# Designing a minibinder against a Pseudomonas aeruginosa methyl-accepting chemotaxis protein

Target sequence: PSLDSLQPHVQSIASVLGLIRYIADQTNLLALNSDIDSASAGYAGRGVAVVADEVRALASRTQQSTQEIQGMIDRLQQGTNAAVYAMRRSCEADEGTSIQANQAGDSLDAIAQLIATINAMNAQIASDAEEQTA

Starting binder: MSIKEMLKKILKIVDEMLEAIDKFLKTSEDAKVYSPSLYSNPDKKKMLKEIKKEVKKMLKEEDKNDS

Computed backbone of the complex, before any changes:
């Protein structure tokens, strides 16, 4: 039950990120077109060109940030699936004592620990990405 | 990063995009620089506002779970 309610939240976040990436891509194209239009406008367009460059930089950072968050979500989904599988096996292996209130508490703790593990993996992924680009 | 922290980061991104679009539109209007692509920005603002509303709803649900 708790795992089922957590998983819809993760998918909702992924959908929102997809929309944000789409809008960032469209904003980047708009900023590029505005740079071209601003060059045609001369002095009056220079302020527009500066803001268009700011918008393009923001769109690029947004795409990078959403890609990082998407990676975290992918690992969260993998971790959640692994936790569900492990709990299902634990329930079947253990005789019934793990089915009671202890099981519900353990499931919530397992999810919390998996989320903490995913956050640690995200830190490791960022470290690995830095080493790869250095 | 917790789900709550992810939602807060997403909310910040949405707010920054809304701010940048508003600044861009106002600067273009003040400079009288118009292009056909400016007409699609109100739709982008509307989409971002709906996303912001959804993210705030998710944050509210996460606060209840933390309580």
């Amino acid at each position: 039950p708790s795992l089922d309610s957590l998983q819809p939240h993760v998918q909702s976040i992924a959908s929102v990120l997809g929309l944000i990436r789409y809008i960032a891509d469209q904003t980047n194209l708009l900023a590029l077109n505005s740079d071209i239009d601003s060059a045609s406008a001369g002095y009056a367009g220079r302020g527009v060109a500066v803001v268009a460059d700011e918008v393009r930089a923001l769109a690029s950072r947004t795409q990078q940030s959403t890609q990082e968050i998407q990676g975290m979500i992918d690992r969260l989904q993998q971790g959640t699936n692994a936790a569900v599988y492990a709990m299902r096996r634990s329930c079947e292996a253990d005789e019934g004592t793990s089915i009671q209130a202890n099981q519900a508490g353990d499931s919530l703790d397992a999810i919390a620990q998996l989320i903490a593990t995913i956050n640690a993996m995200n830190a490791q992924i960022a470290s690995d990405a830095e080493e790869q680009t250095a | 990063m917790s789900i709550k922290e992810m939602l807060k980061k997403i909310l910040k991104i949405v707010d920054e995009m809304l701010e940048a679009i508003d600044k861009f539109l106002k600067t273009s209007e003040d400079a009288k620089v118009y292009s056909p692509s400016l007409y699609s920005n109100p739709d982008k603002k509307k989409m971002l506002k709906e996303i912001k509303k959804e993210v705030k709803k998710m944050l509210k649900e996460e606060d209840k779970n933390d309580s």

All structures and binding changes described here were computed, not measured in the lab.

## 1. Ile3→Ser and Phe24→Val

Against the starting binder, the predicted outcome for Ile3→Ser with Phe24→Val was a loss. In the binder's first helix, Ile3 had grazed target Leu6 and Ile13, while Phe24 had packed against target Leu30, Ser34, Val51 and Ala52. Both replacements removed hydrophobic bulk, but no reliable pose emerged, so the cause remained uncertain.

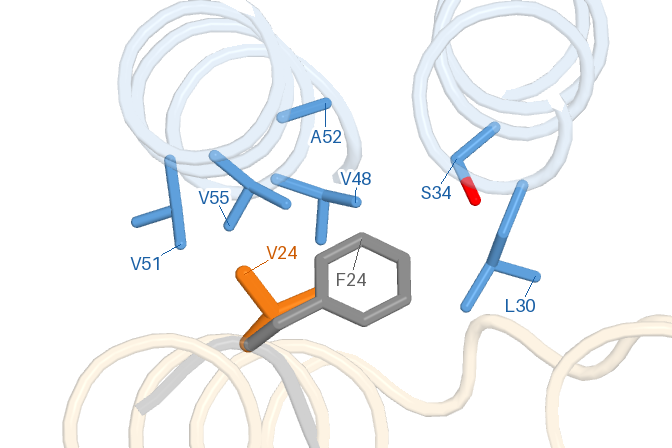
Phe24→Val overlaid on the earlier pose near target Leu30, Ser34, Val51 and Ala52, with the old side chain gray, the new one orange and target residues blue. Here and below, any dashes link polar atoms that lie close in one sampled model; the description keeps to bonds found in a majority of the models.

## 2. Glu61→Lys

The computed verdict on Glu61→Lys was essentially unchanged binding. Glu61, in the binder's second helix, had only brushed target His9, and lysine found no stable partner. Charge here seemed to matter little, and the starting binder remained the current lead.

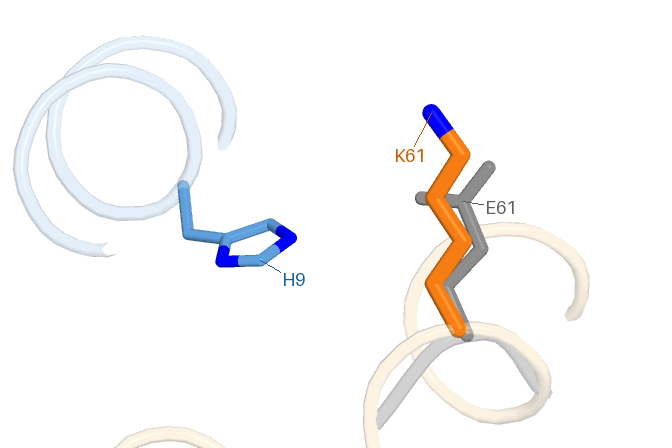
Glu61→Lys beside target His9.

## 3. Met1→Thr

When Met1→Thr was introduced, predicted binding stayed about the same, and the replacement was not kept. The binder's terminal methionine had rested on target Met72, whereas threonine made no lasting contact. A contact from a flexible chain end may be worth little.

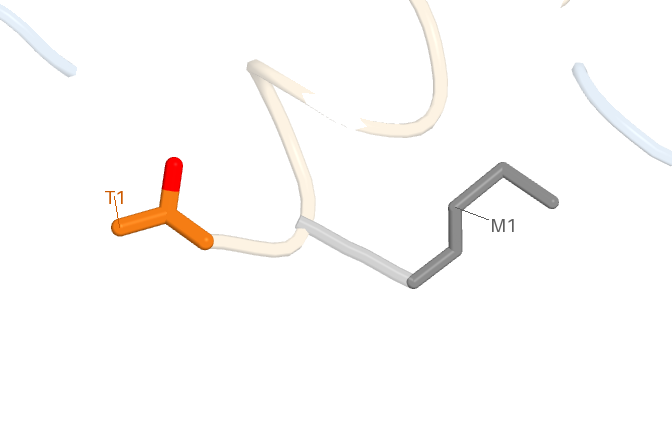
Met1→Thr, with no target residue close enough to be drawn.

## 4. Lys44→Asn

In this binder, Lys44→Asn greatly improved predicted binding. Lys44, in the second helix, had lain against target Gln26; asparagine packed against target Ile23 instead. Elsewhere, binder Ile3 settled onto target Ile13, and binder Met58 onto target His9. A shorter, uncharged side chain may have let the helices seat better. This variant became the current lead.

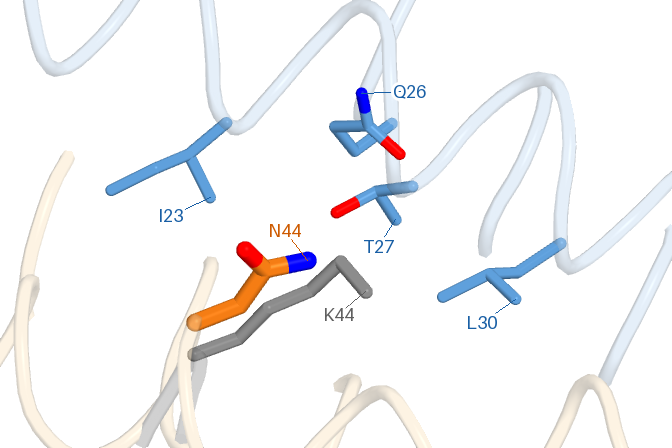
Lys44→Asn among target Ile23, Gln26, Thr27 and Leu30.

## 5. Lys23→Asn

Compared with the current lead, Lys23→Asn was predicted to be a wash. Lys23, in the first helix, had packed against target Val51 and formed a salt bridge with target Glu54. Asparagine lost the bridge and only skimmed Val51. Salt bridges exposed to water often contribute little, which may have applied here. Lysine stayed.

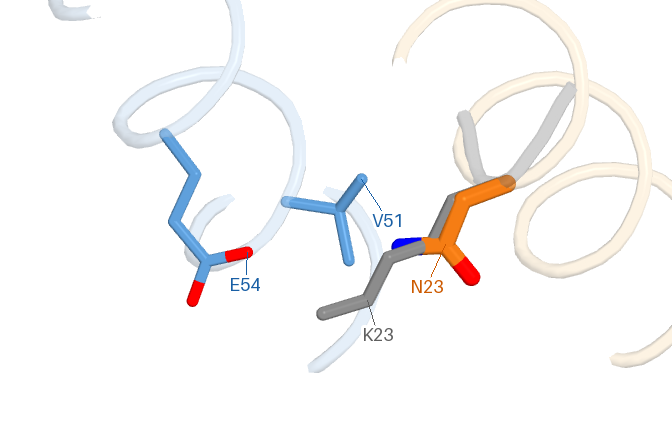
Lys23→Asn near target Val51 and Glu54.

## 6. Ile3→Leu and Glu16→Lys

The verdict on Ile3→Leu with Glu16→Lys, both in the first helix, was reduced predicted binding. Leu3 kept isoleucine's contact with target Ile13 and added target His9, while Lys16 lay on target Leu58 as glutamate had. The contacts did not explain the loss, and neither replacement could be singled out.

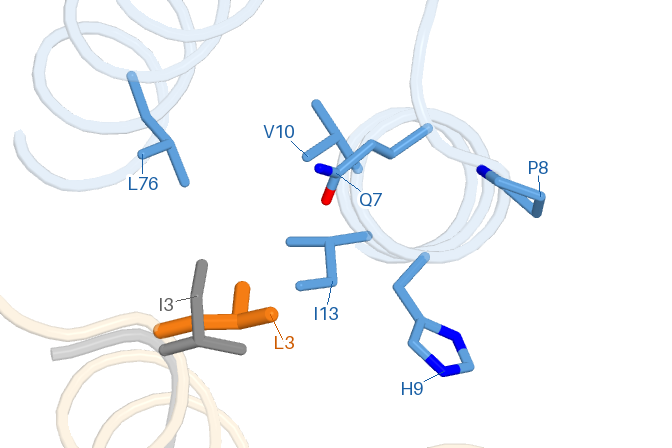
Ile3→Leu near target His9, Ile13 and Leu76.

## 7. Leu48→Tyr

When Leu48→Tyr entered the second helix, modelled binding was greatly weakened. Tyrosine still packed against target Ile23, but binder Met17 moved from target Ile23 and Ala24 to Thr27, Leu58 and Ala59, and binder Ile3 left target Ile13. The bulky ring probably disturbed a fit that suited leucine.

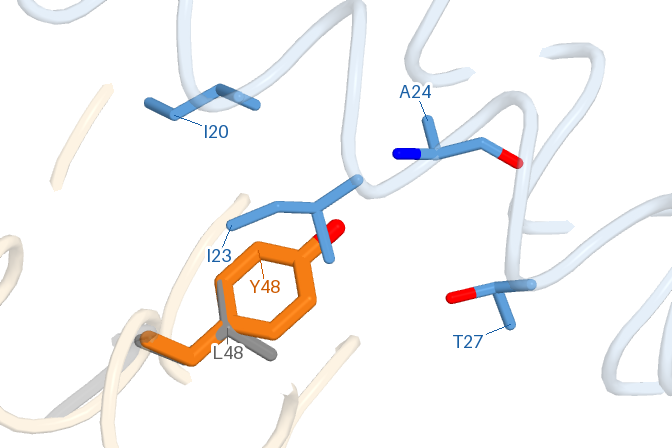
Leu48→Tyr beside target Ile20, Ile23, Ala24 and Thr27.

## 8. Ser35→Asn and Met58→Leu

Together, Ser35→Asn and Met58→Leu impaired predicted binding. In the binder's connecting loop, Asn35 preserved serine's hydrogen bond to target Asp37. In the second helix, Met58 had covered target His9 and Ser12, but leucine held only His9; binder Met47 also left target Tyr22. Leucine's shorter reach was a plausible cause, though it was not tested alone.

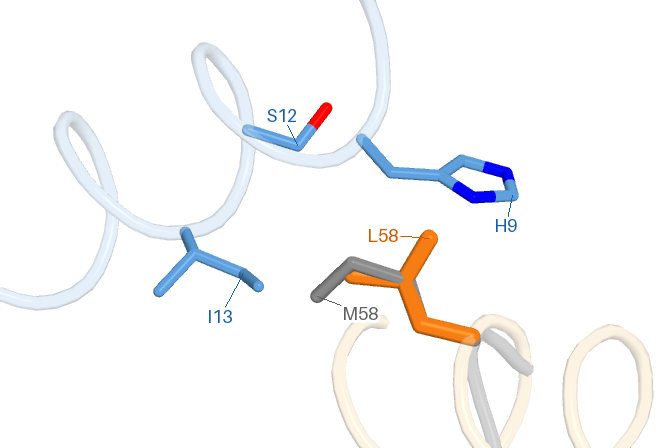
Met58→Leu near target His9, Ser12 and Ile13.

## 9. Ile10→Val

Relative to the current lead, the computed outcome for Ile10→Val was a loss. Ile10, in the first helix, had packed against target Leu17; valine merely grazed target Ile20 and Ile69. Binder Ile3 and Met47 also lost their respective contacts with target Ile13 and Tyr22. Removing a single carbon apparently left this hydrophobic site underfilled.

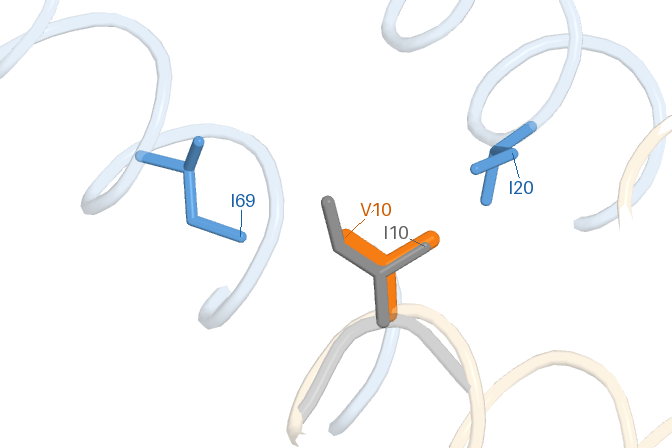
Ile10→Val near target Ile20 and Ile69.

## 10. Ile51→Leu

The predicted verdict on Ile51→Leu was sharply reduced binding. In the second helix, leucine retained isoleucine's contacts with target Leu19 and Ile20 and added Val16. Binder Ser37 also gained target Leu30. However, binder Met1 left target Met72, binder Ile13 left target Thr62, and binder Glu61 lost a hydrogen bond to target His9. Moving the side chain's branch point may have shifted the whole binder.

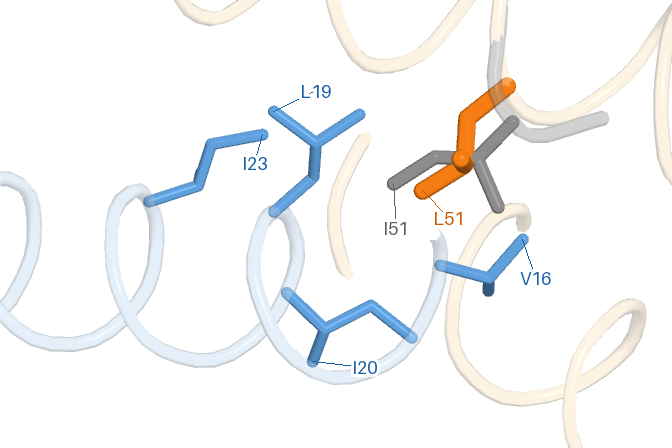
Ile51→Leu among target Val16, Leu19, Ile20 and Ile23.

## 11. Glu16→Tyr and Glu62→Gln

When Glu16→Tyr and Glu62→Gln were introduced, predicted binding fell steeply. Binder Glu16 had rested on target Leu58, and Glu62, in the second helix, had lightly touched target Pro8 and His9. Both replacements removed a negative charge, but the variant's pose was too uncertain to interpret.

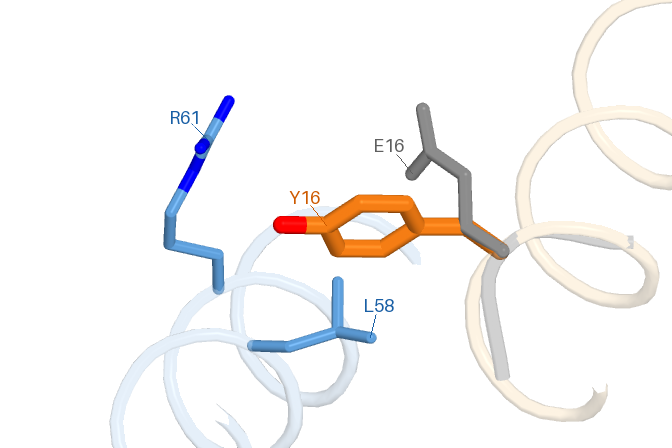
Glu16→Tyr overlaid on the earlier pose near target Leu58 and Arg61.

## 12. Glu16→Tyr

On its own, Glu16→Tyr impaired modelled binding. Tyrosine packed against target Leu58 just as glutamate had, so the contacts offered no explanation. Since the lysine-bearing variant had also lost ground, an acid might be preferred here, perhaps because target Arg61 lay nearby. The loss was smaller than in variant 11, suggesting that Glu62→Gln had added to the damage there.

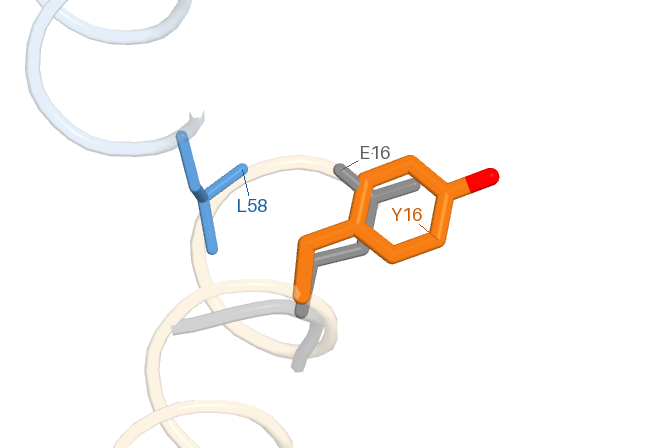
Glu16→Tyr beside target Leu58.

## 13. Ile10→Val and Ile21→Arg

Against the current lead, the predicted outcome for Ile10→Val with Ile21→Arg was a large loss. Binder Val10 again gave up target Leu17. Further along the first helix, Ile21 had brushed target Thr27, whereas arginine brushed target Leu30. A new hydrogen bond from binder Asn44 to target Gln26 did not compensate. The pair fared worse than Ile10→Val alone, suggesting that a long, charged side chain was poorly suited beside this hydrophobic surface.

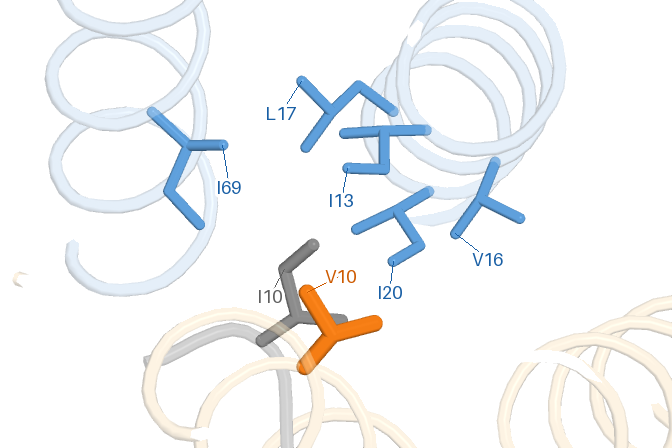
Ile10→Val among target Val16, Leu17, Ile20 and Ile69.

## 14. Ile13→Val and Ser37→Leu

The computed verdict on Ile13→Val with Ser37→Leu was reduced binding. In the first helix, Val13 kept isoleucine's contact with target Thr62. In the second, Leu37 packed against target Leu30, which serine had only skimmed. Yet binder Lys9 left target Ile69, and binder Met47 left target Tyr22. Local packing may have come at a cost elsewhere, though the replacements' effects could not be separated.

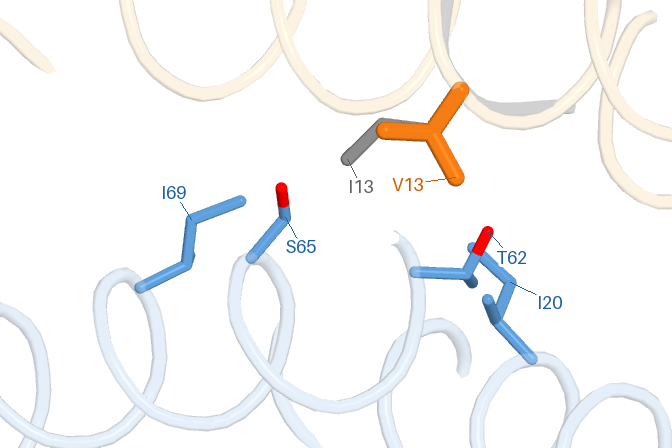
Ile13→Val near target Ile20, Thr62, Ser65 and Ile69.

## 15. Phe24→Leu

When Phe24→Leu was introduced, predicted binding improved. In the current lead, binder Phe24 had contacted target Ser34, Val51 and Ala52. Leucine kept these and also engaged target Leu30, Ala31 and Val55, while binder Val33, in the loop, gained target Ser38. Leucine probably nested between the target's helices better than a flat ring, with reach that valine would lack. This variant became the current lead.

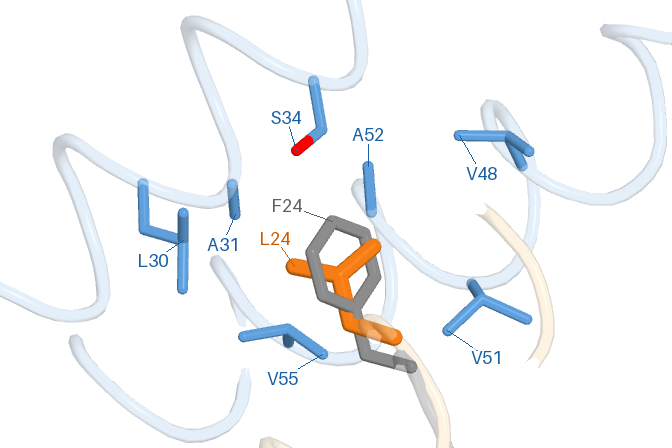
Phe24→Leu among target Leu30, Ala31, Ser34, Val51, Ala52 and Val55.

## 16. Leu24→Ser

In the new lead, Leu24→Ser severely impaired predicted binding. Serine vacated most of leucine's pocket, making only glancing contact with target Val51 and Val55. Binder Val33 also lost target Asp37 and Ser38, and binder Leu38 lost target Leu30. A small polar residue seemed unable to fill the site or anchor the nearby loop.

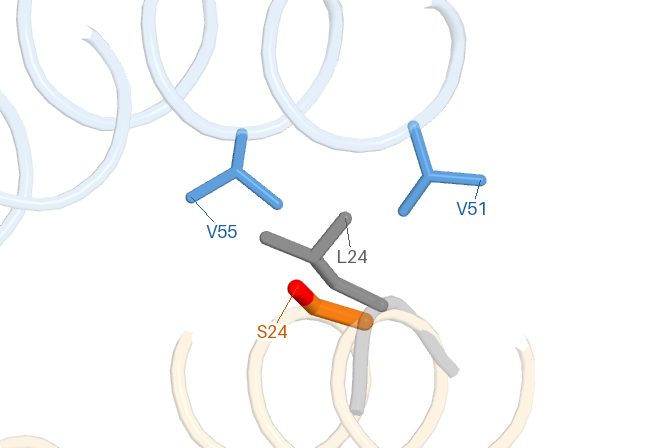
Leu24→Ser near target Val51 and Val55.

## 17. Met58→Gln

Compared with the current lead, the modelled outcome for Met58→Gln was a heavy loss. Binder Met58 had packed across target His9, Ser12 and Ile13. Glutamine offered only a hydrogen bond to His9, and binder Glu61 and Glu62 lost their contacts with that histidine. Together with the earlier leucine variant, this suggested that the site favored both length and nonpolar character.

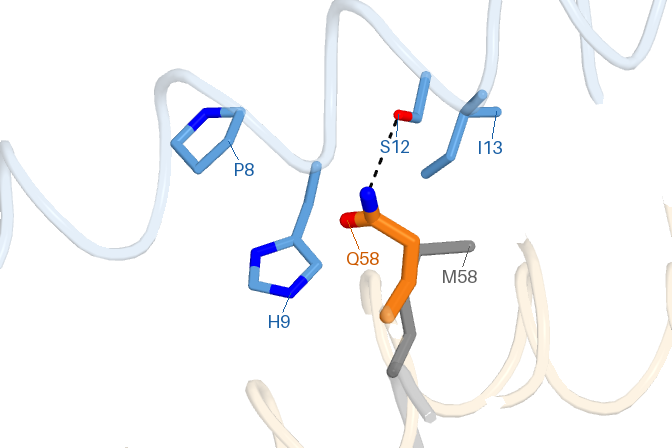
Met58→Gln beside target Pro8, His9, Ser12 and Ile13.

## 18. Ser28→Met and Asn41→Leu

The verdict on Ser28→Met with Asn41→Leu was improved predicted binding. In the first helix, Ser28 had just reached target Val48; methionine packed against it and target Ser34. In the second, Leu41 turned asparagine's faint contact with target Leu30 into full packing, although binder Leu38 lost that partner. Binder Met17 and Ile21 gained target Thr27, and binder Ile3 gained target Leu76. Burying more hydrophobic surface probably helped, but neither replacement could be credited separately. Both were kept.

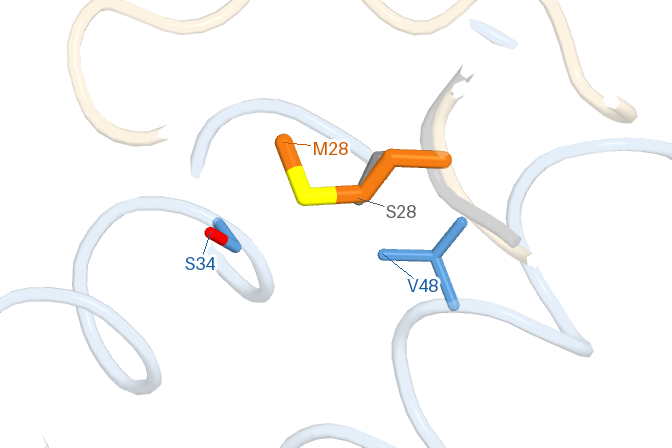
Ser28→Met beside target Ser34 and Val48.

## What the predictions favor for this target

The best design carried Phe24→Leu, Ser28→Met, Asn41→Leu and Lys44→Asn. It had a confidently modelled interface and was predicted to bind far better than the starting binder.

Final binder: MSIKEMLKKILKIVDEMLEAIDKLLKTMEDAKVYSPSLYSLPDNKKMLKEIKKEVKKMLKEEDKNDS

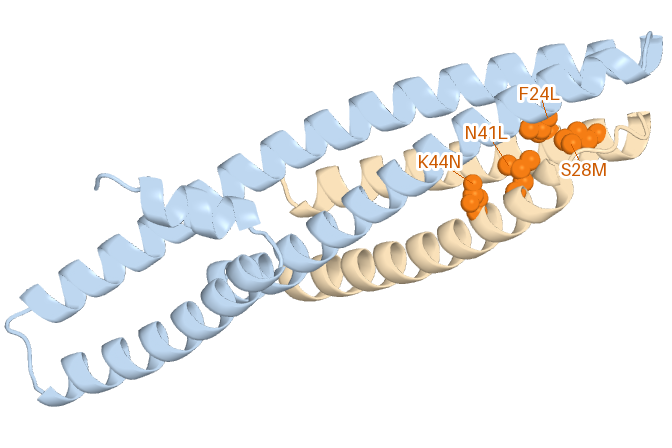
The final complex, with the target pale blue, the binder pale orange and side chains that differ from the start as orange spheres.

The predictions favored closely fitted hydrophobic side chains along the target's helices. On the binder, these were Leu24 in the pocket around target Ala31, Val51 and Val55; Ile10 on target Leu17; Leu48 and Ile51 on target Leu19, Ile20 and Ile23; and Met58 across target His9, Ser12 and Ile13. Binder Met28 and Leu41, as a pair, extended the packing over target Val48 and Leu30.

Among polar binder residues, the predictions strongly preferred asparagine to lysine at 44, near target Ile23 and Thr27, and supported keeping Glu16 and, more tentatively, Glu62. The replacements tried at binder positions 1, 23 and 61 made little difference.

The predictions argued against smaller residues at binder positions 10 and 24, polar ones at 24 and 58, tyrosine at 16 or 48, leucine at 51 and probably arginine at 21. They also cautioned against trusting a new local contact when packing elsewhere was lost.